Engineer: A methionine lies among leucines and isoleucines on a helical face of our target, an anti-sigma factor antagonist from Bacteroidia.

The target sequence is: MVETRLNDGFVIAGIKGSDRLTAAVADDVKSDLTSIVSESNGKVILDLSNIKFIDSTGIGVLISALKTARQSDTSFALCKIQKDVMSLLSLMKLDKIFEICSDDSKL

The starting minibinder, 71 residues long, is: MKNKELKKELEELMYKRLEKRFKKDPELFGFEGFSPEEAEEFAEDVFEALLDLFSDDEDDLEKLVKIFKSN

Structure prediction before any mutation:
């Protein structure tokens, strides 16, 4: 469900097969993402460019990944967040809790 | 003791923020016309996830409360 690539010593993760991060895919995405974060030695960036919608379960997946990253001393950041998803994150103050890359044109 | 007070304060701040925003613009979430009950359930789910993240550490809870108080 989550594909990865290495870029300049950090991992870029992307969600495939769904444009919605919701309960329907949450278990698979959570499993893949927490494994990626726990196995990384540096920085993991989640590319959300394909995600048009997120529900509370999807937000829980992101928070679980952040928790894993904190336990593993891994940096975990979000990038390419679409406007509607960013508005929801900002309303919940999650934009101040997650590290958000304003850009990464190398992605 | 302080953790219980911080959790209660955080819950109140988060709920008040969401309630105010839902009243003003319920379509903002991309959820077609959330009822107040649906908005509350969404906020509670997110709140529980945030509490799990911070593991009842007073320093982390204080930081979270400050974030929600900033607006």
């Amino acid at each position: 469900m989550v594909e990865t690539r290495l870029n300049d010593g950090f991992v870029i993760a992307g969600i495939k097969g769904s444009d919605r991060l919701t309960a329907a895919v949450a278990d698979d995405v959570k499993s893949d993402l927490t494994s990626i974060v726990s196995e990384s030695n540096g920085k993991v960036i989640l590319d959300l460019s394909n995600i048009k919608f997120i529900d509370s379960t999807g937000i829980g997946v992101l928070i679980s990944a952040l928790k894993t990253a904190r336990q593993s001393d891994t940096s975990f950041a979000l990038c390419k967040i679409q406007k509607d998803v960013m508005s929801l994150l900002s309303l919940m103050k999650l934009d101040k809790i997650f590290e958000i890359c304003s850009d990464d044109s190398k992605l | 003791m302080k953790n219980k007070e911080l959790k209660k304060e955080l819950e109140e701040l988060m709920y008040k923020r969401l309630e105010k925003r839902f009243k003003k613009d319920p379509e903002l979430f991309g959820f077609e016309g959330f009822s107040p009950e649906e908005a509350e359930e969404f906020a509670e789910d997110v709140f529980e996830a945030l509490l799990d993240l911070f593991s009842d550490d007073e320093d982390d809870l204080e930081k979270l409360v400050k974030i929600f108080k900033s607006n």

How do they meet?

Analyst: Every structure here, and every verdict on whether binding strengthens, weakens or holds, comes from computation rather than measurement. That methionine is the target's Met92, in a hydrophobic patch with Ile59, Ile63, Leu88 and Leu91, bordered by Lys67, Arg70 and Lys93. The binder lays its second helix across the patch, flanked by its first and third.

Engineer: The first candidate changes the binder's Asn71 to Ser. This terminal residue only grazes the target's Lys93 and Lys96. What happens?

Analyst: Predicted affinity holds about level. Serine makes a backbone hydrogen bond with target Lys93, probably worth little at an exposed chain end. The starting design remains the running best.

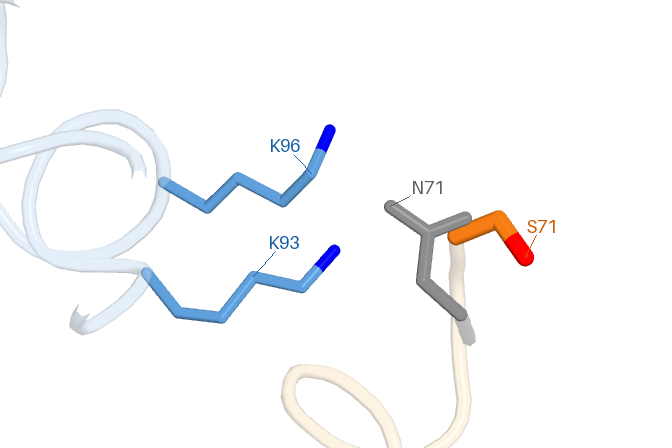
Asn71 to Ser near target Lys93 and Lys96, with the old side chain gray, the new one orange and target residues blue. In every panel, a dashed line is a polar contact in that particular model; the text counts only contacts that most of the models share.

Engineer: What about Phe68 to Leu, in the third helix? The ring rests against target Met92 and Lys93.

Analyst: Predicted affinity rises, making this the running best. Leucine keeps only the Lys93 contact. Binder Ile67 shifts from target Lys93 to Ile97, while Leu64 loses Ile97 and Asp60 loses its salt bridge to target Arg70. A smaller side chain may let the helix settle differently, but the contacts don't clearly explain the gain.

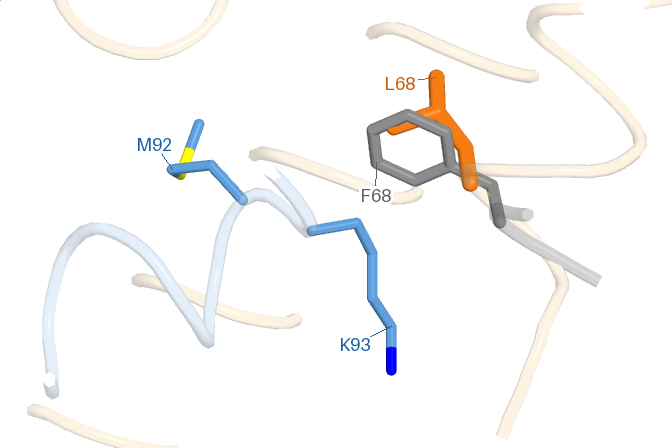
Phe68 to Leu beside target Met92 and Lys93.

Engineer: In the first helix, Arg17 lies against target Lys93, positive charge beside positive charge. How does Arg17 to Gln fare?

Analyst: Predicted affinity falls, so arginine stays. Glutamine still touches Lys93 and removes the like-charge pairing, but binder Asp52 loses its backbone hydrogen bond to target Lys67. Arginine's reach may be worth more than any repulsion costs.

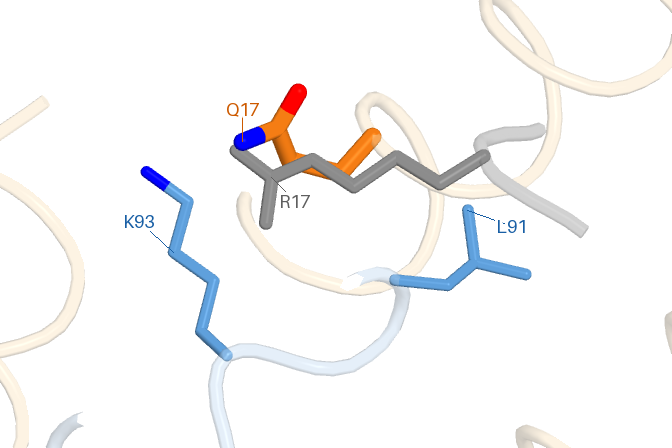
Arg17 to Gln beside target Leu91 and Lys93.

Engineer: Phe54, in the second helix, has only marginal contact with target Arg70 and Ile97. What does Phe54 to Leu do?

Analyst: It lowers predicted affinity and is dropped. No reliable pose emerges, so there are no new contacts to interpret. The ring could be supporting the binder's own fold.

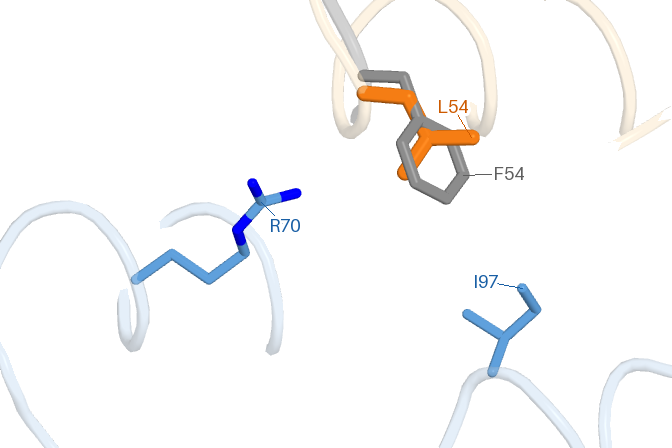
Phe54 to Leu near target Arg70 and Ile97.

Engineer: Next is Phe31 to Trp, in the loop after the first helix, where the ring meets target Phe53.

Analyst: There is no real change in predicted affinity, and the running best stands. Tryptophan meets the same Phe53, so its extra surface seems to find nothing more to cover.

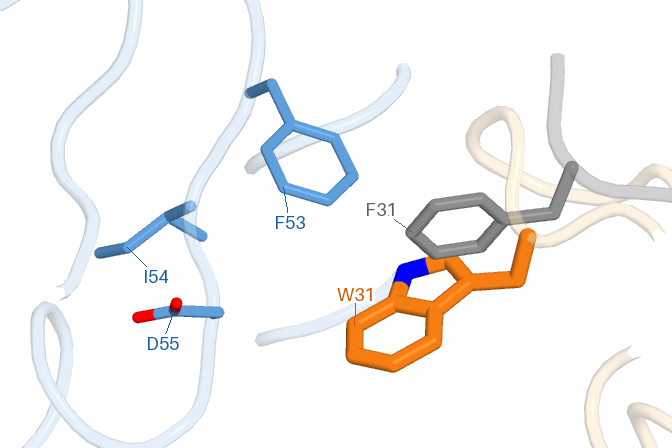
Phe31 to Trp near target Phe53, Ile54 and Asp55.

Engineer: Back at the fringe of target Arg70 and Ile97, what about the binder's Phe54 to Met?

Analyst: Predicted affinity decreases, again with an uncertain pose, and phenylalanine is kept. Neither branched leucine nor flexible methionine stands in for it, which suggests that the ring's size or shape matters despite its faint contact with the target.

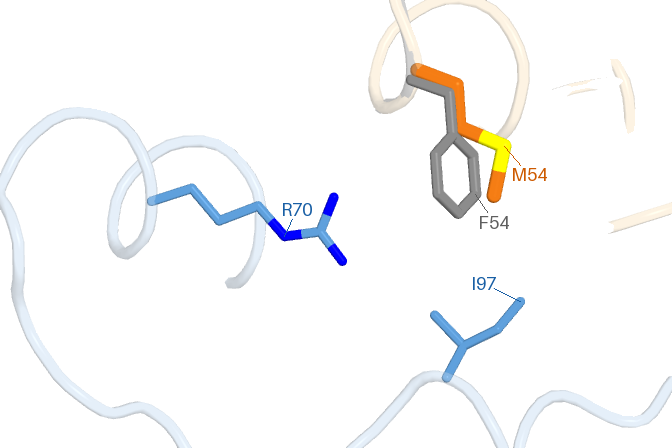
Phe54 to Met near target Arg70 and Ile97.

Engineer: Leu18, in the first helix, leans on target Met92. How does Leu18 to Ile compare?

Analyst: Predicted affinity increases, and this candidate becomes the running best. Isoleucine itself only brushes target Leu91 and Met92, but its neighbors adjust. Binder Arg17 now hydrogen-bonds to the backbone of Leu91, Leu28 reaches target Leu88, and Ile67 regains Lys93, although Phe31 leaves target Phe53. The benefit is probably indirect, with the different branching reseating the helix and loop.

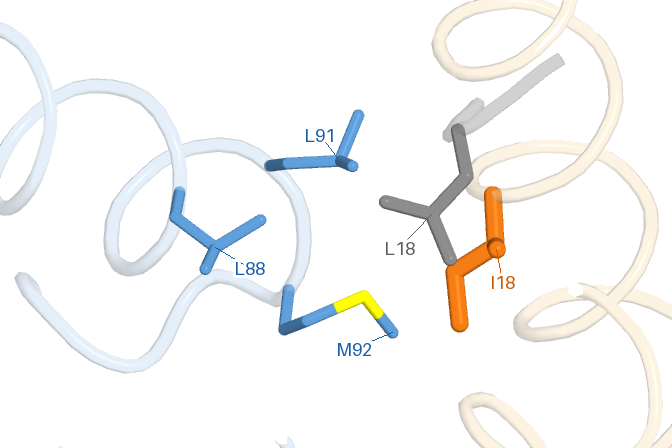
Leu18 to Ile near target Leu88, Leu91 and Met92.

Engineer: In that loop, Phe29 covers target Leu88 and Leu91. What follows from Phe29 to Ile?

Analyst: A large fall in predicted affinity, so it is set aside. Isoleucine ends up against target Phe53 instead. Binder Leu28 loses target Asp84 and Leu88, and Arg17 loses its hydrogen bond. The broad ring seems to hold the loop over the leucines in a way that hydrophobicity alone cannot.

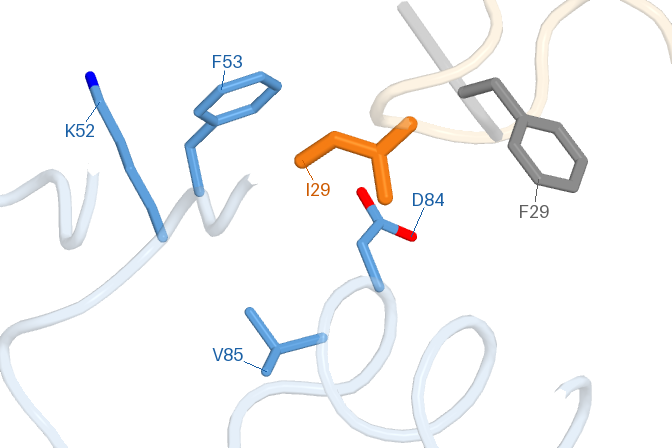
Phe29 to Ile near target Lys52, Phe53, Asp84 and Val85, with the old binder laid onto the new pose.

Engineer: Arg17 now lies along target Leu91 and bonds to its backbone, still close to Lys93. What about Arg17 to Val?

Analyst: Predicted affinity falls sharply, and arginine remains. Valine hardly reaches Leu91 or Lys93, and its side chain cannot donate a hydrogen bond. Taken with glutamine, this suggests that the position needs length and a polar tip more than relief from like charge.

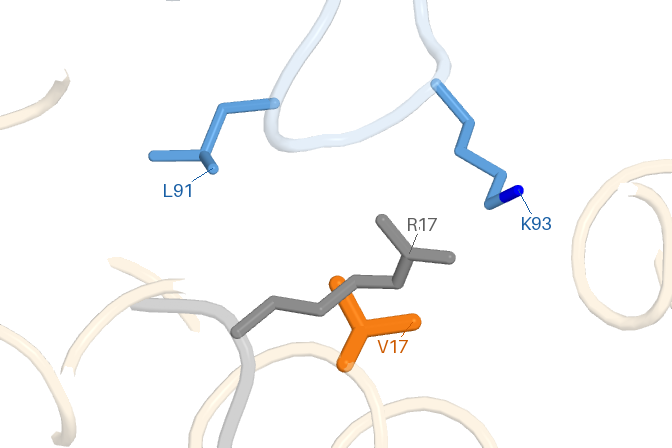
Arg17 to Val beside target Leu91 and Lys93.

Engineer: Leu50, in the second helix, sits against target Ile63 and Leu94. The replacement is Leu50 to Tyr.

Analyst: That leaves predicted affinity about the same, and it isn't carried forward. Tyrosine hydrogen-bonds to the backbone of target Met92 and touches Leu94 and Ile97, but gives up Ile63, while binder Val46 loses target Ser56. The gains and losses plausibly cancel.

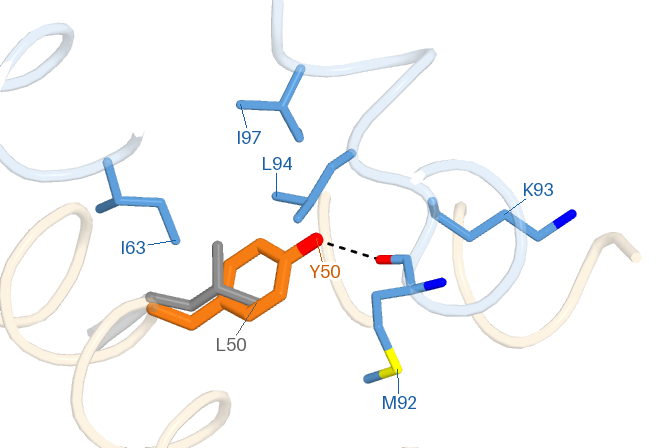
Leu50 to Tyr among target Ile63, Met92, Lys93, Leu94 and Ile97.

Engineer: How about Leu28 to Phe? This loop leucine touches target Asp84 and Leu88.

Analyst: Predicted affinity decreases, so leucine stays. The ring keeps Leu88 but trades Asp84 for target Ser87, and far away binder Ser70 loses a hydrogen bond to target Lys96. The bulkier group may fit this edge less comfortably.

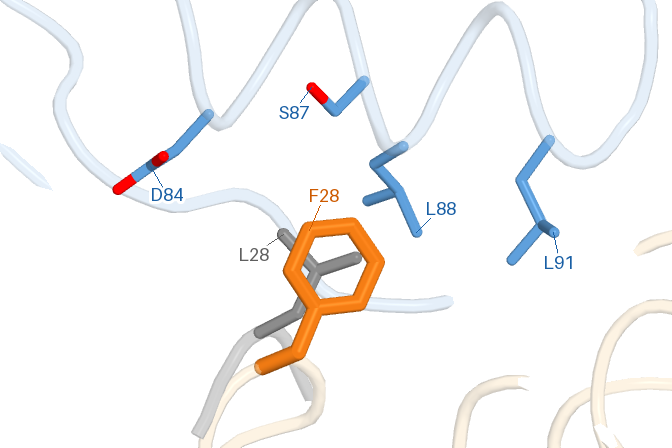
Leu28 to Phe near target Asp84, Ser87, Leu88 and Leu91.

Engineer: Arg21 extends from the first helix to rest on target Leu91. What does Arg21 to Trp give?

Analyst: A steep drop in predicted affinity, and the running best is unchanged. Tryptophan spreads over target Leu88, Leu91 and Met92, while binder Ser70 loses its bond to target Lys96. The broader contact doesn't explain the result. Perhaps a rigid ring crowds a space that flexible arginine can follow.

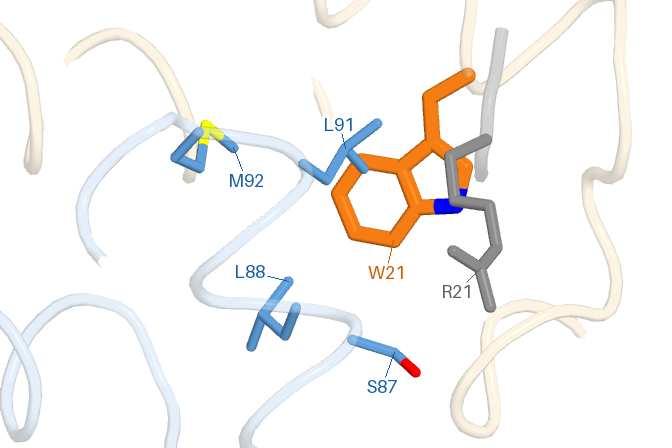
Arg21 to Trp near target Ser87, Leu88, Leu91 and Met92.

Engineer: Leu53, in the second helix, nestles among target Ile63, Leu66, Lys67 and Arg70. What of Leu53 to Asn?

Analyst: Predicted affinity decreases greatly, so the replacement is discarded. Asparagine keeps Ile63 and Lys67 and adds a backbone hydrogen bond with the latter, but loses Leu66 and Arg70. This pocket, probably lined by the carbon stems of lysine and arginine as well, seems to need a nonpolar occupant.

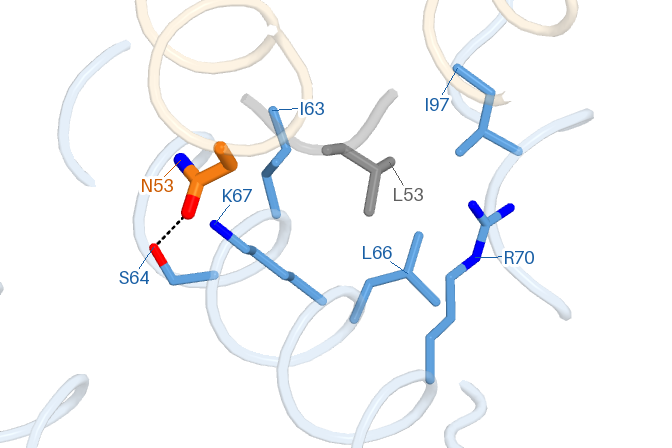
Leu53 to Asn among target Ile63, Leu66, Lys67 and Arg70.

Engineer: On the same helix, Val46 contacts target Ser56, Ile59 and Met92. What happens with Val46 to Asn?

Analyst: Here predicted affinity falls a long way, and valine is retained. The complex can't be placed with confidence, so the new contacts are unknown. A likely cost is burying an amide in the middle of the hydrophobic patch without hydrogen-bond partners.

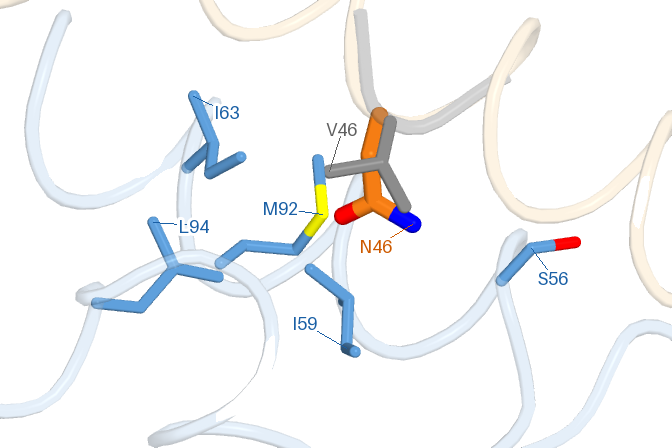
Val46 to Asn near target Ser56, Ile59, Ile63 and Met92.

Engineer: Leu64, in the third helix, now only skims target Ile97. How does Leu64 to Tyr fare?

Analyst: Predicted affinity rises sharply, giving a new running best. Tyrosine lies against target Lys93 and Ile97 and hydrogen-bonds to the backbone of Met92. Binder Asp60 regains its salt bridge with target Arg70 and Asn71 meets Lys93, though Leu50 loses Leu94 and Ser70 loses Lys96. Tyrosine at position 50 reaches the same backbone to no net effect, so the difference may be that here it replaces a residue with little contact to sacrifice.

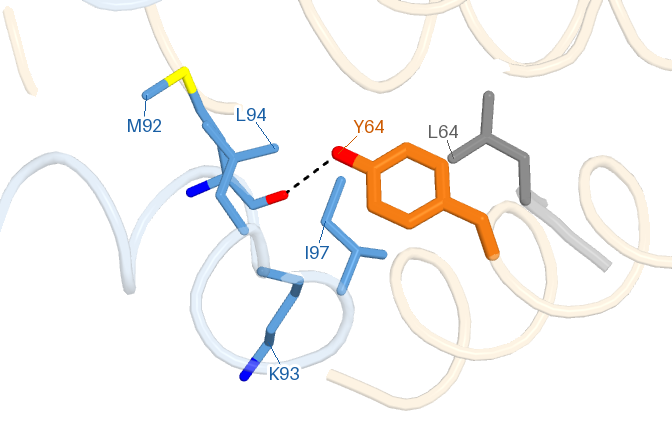
Leu64 to Tyr near target Met92, Lys93, Leu94 and Ile97.

Engineer: In this running best, the loop's Phe29 rests on target Leu88. What about Phe29 to Gln?

Analyst: The decrease in predicted affinity is large, and phenylalanine stays. Glutamine sits by target Asp84 instead, and binder Leu28 again loses Asp84 and Leu88. Polar and aliphatic replacements both dislodge that neighbor, supporting the idea that the ring anchors the loop.

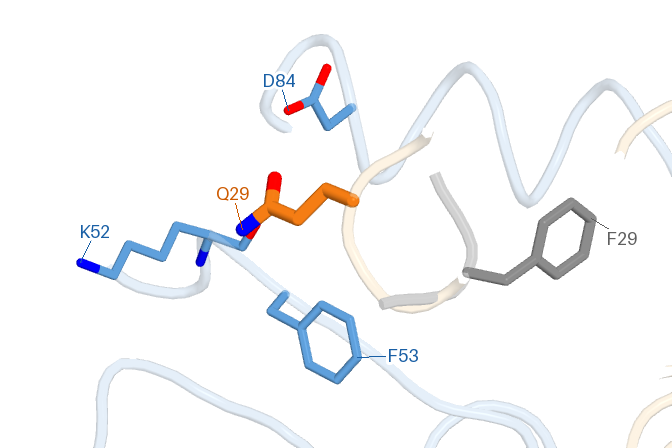
Phe29 to Gln near target Lys52, Phe53 and Asp84, with the old binder laid onto the new pose.

Engineer: And Lys7 to Arg? That first-helix lysine has no lasting contact with the target.

Analyst: Predicted affinity is essentially unchanged, so lysine is kept. Arginine finds no stable partner either, as expected for a similar residue away from the interface. Binder Asn71 slips off target Lys93 at no evident cost.

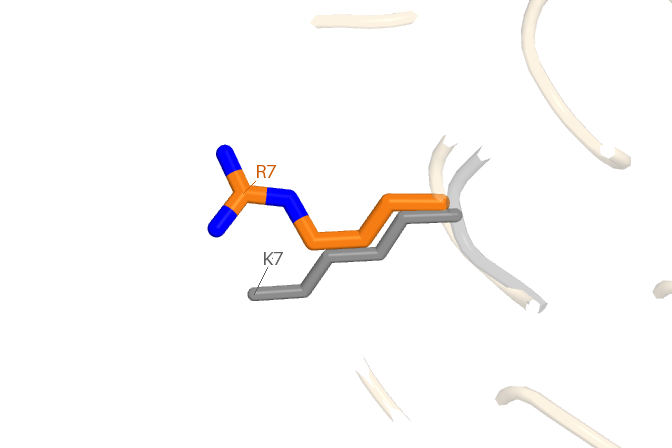
Lys7 to Arg, with no target residue near enough to be drawn.

Engineer: Which design comes out best overall?

Analyst: The one combining Phe68 to Leu, Leu18 to Ile and Leu64 to Tyr. Its predicted affinity is far above that of the start, and its interface is modelled with confidence.

Its sequence is: MKNKELKKELEELMYKRIEKRFKKDPELFGFEGFSPEEAEEFAEDVFEALLDLFSDDEDDLEKYVKILKSN

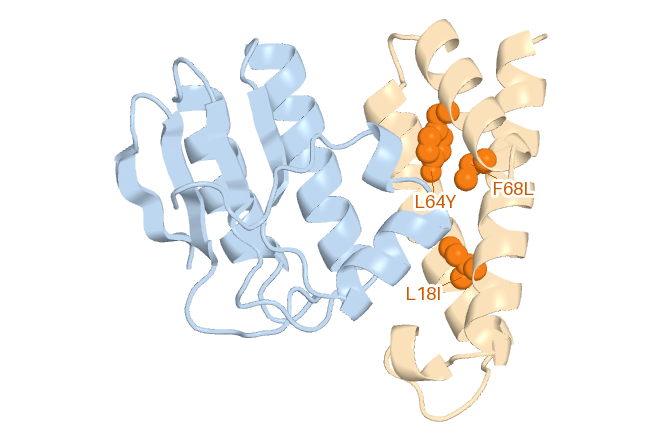
The whole final complex, with the target pale blue, the binder pale orange and the side chains that differ from the start as orange spheres.

Engineer: So what does this target want from a binder?

Analyst: The predictions favor a nonpolar center on the second helix, with Val46 against target Ile59 and Met92, and Leu53 against Ile63 and Leu66. Binder Phe42 and Ala49 extend that surface, while Asp45, Asp52 and Asp60 pair with target Ser56, Lys67 and Arg70, though no candidate tests these residues.

Around the center, they favor long side chains that reach the target's backbone: Tyr64 to Met92, and Arg17 to Leu91. They also prefer Phe29 and Leu28 over target Leu88, a flexible Arg21 on Leu91, and the modest aliphatic residues Ile18 and Leu68.

The things to avoid are asparagine at binder positions 46 and 53, loss of the rings at 29 and 54, a shorter side chain at 17, and bulky rings at 21 and 28. An added hydrogen bond or wider contact does not by itself raise predicted affinity, and it seems most useful where little existing packing is given up.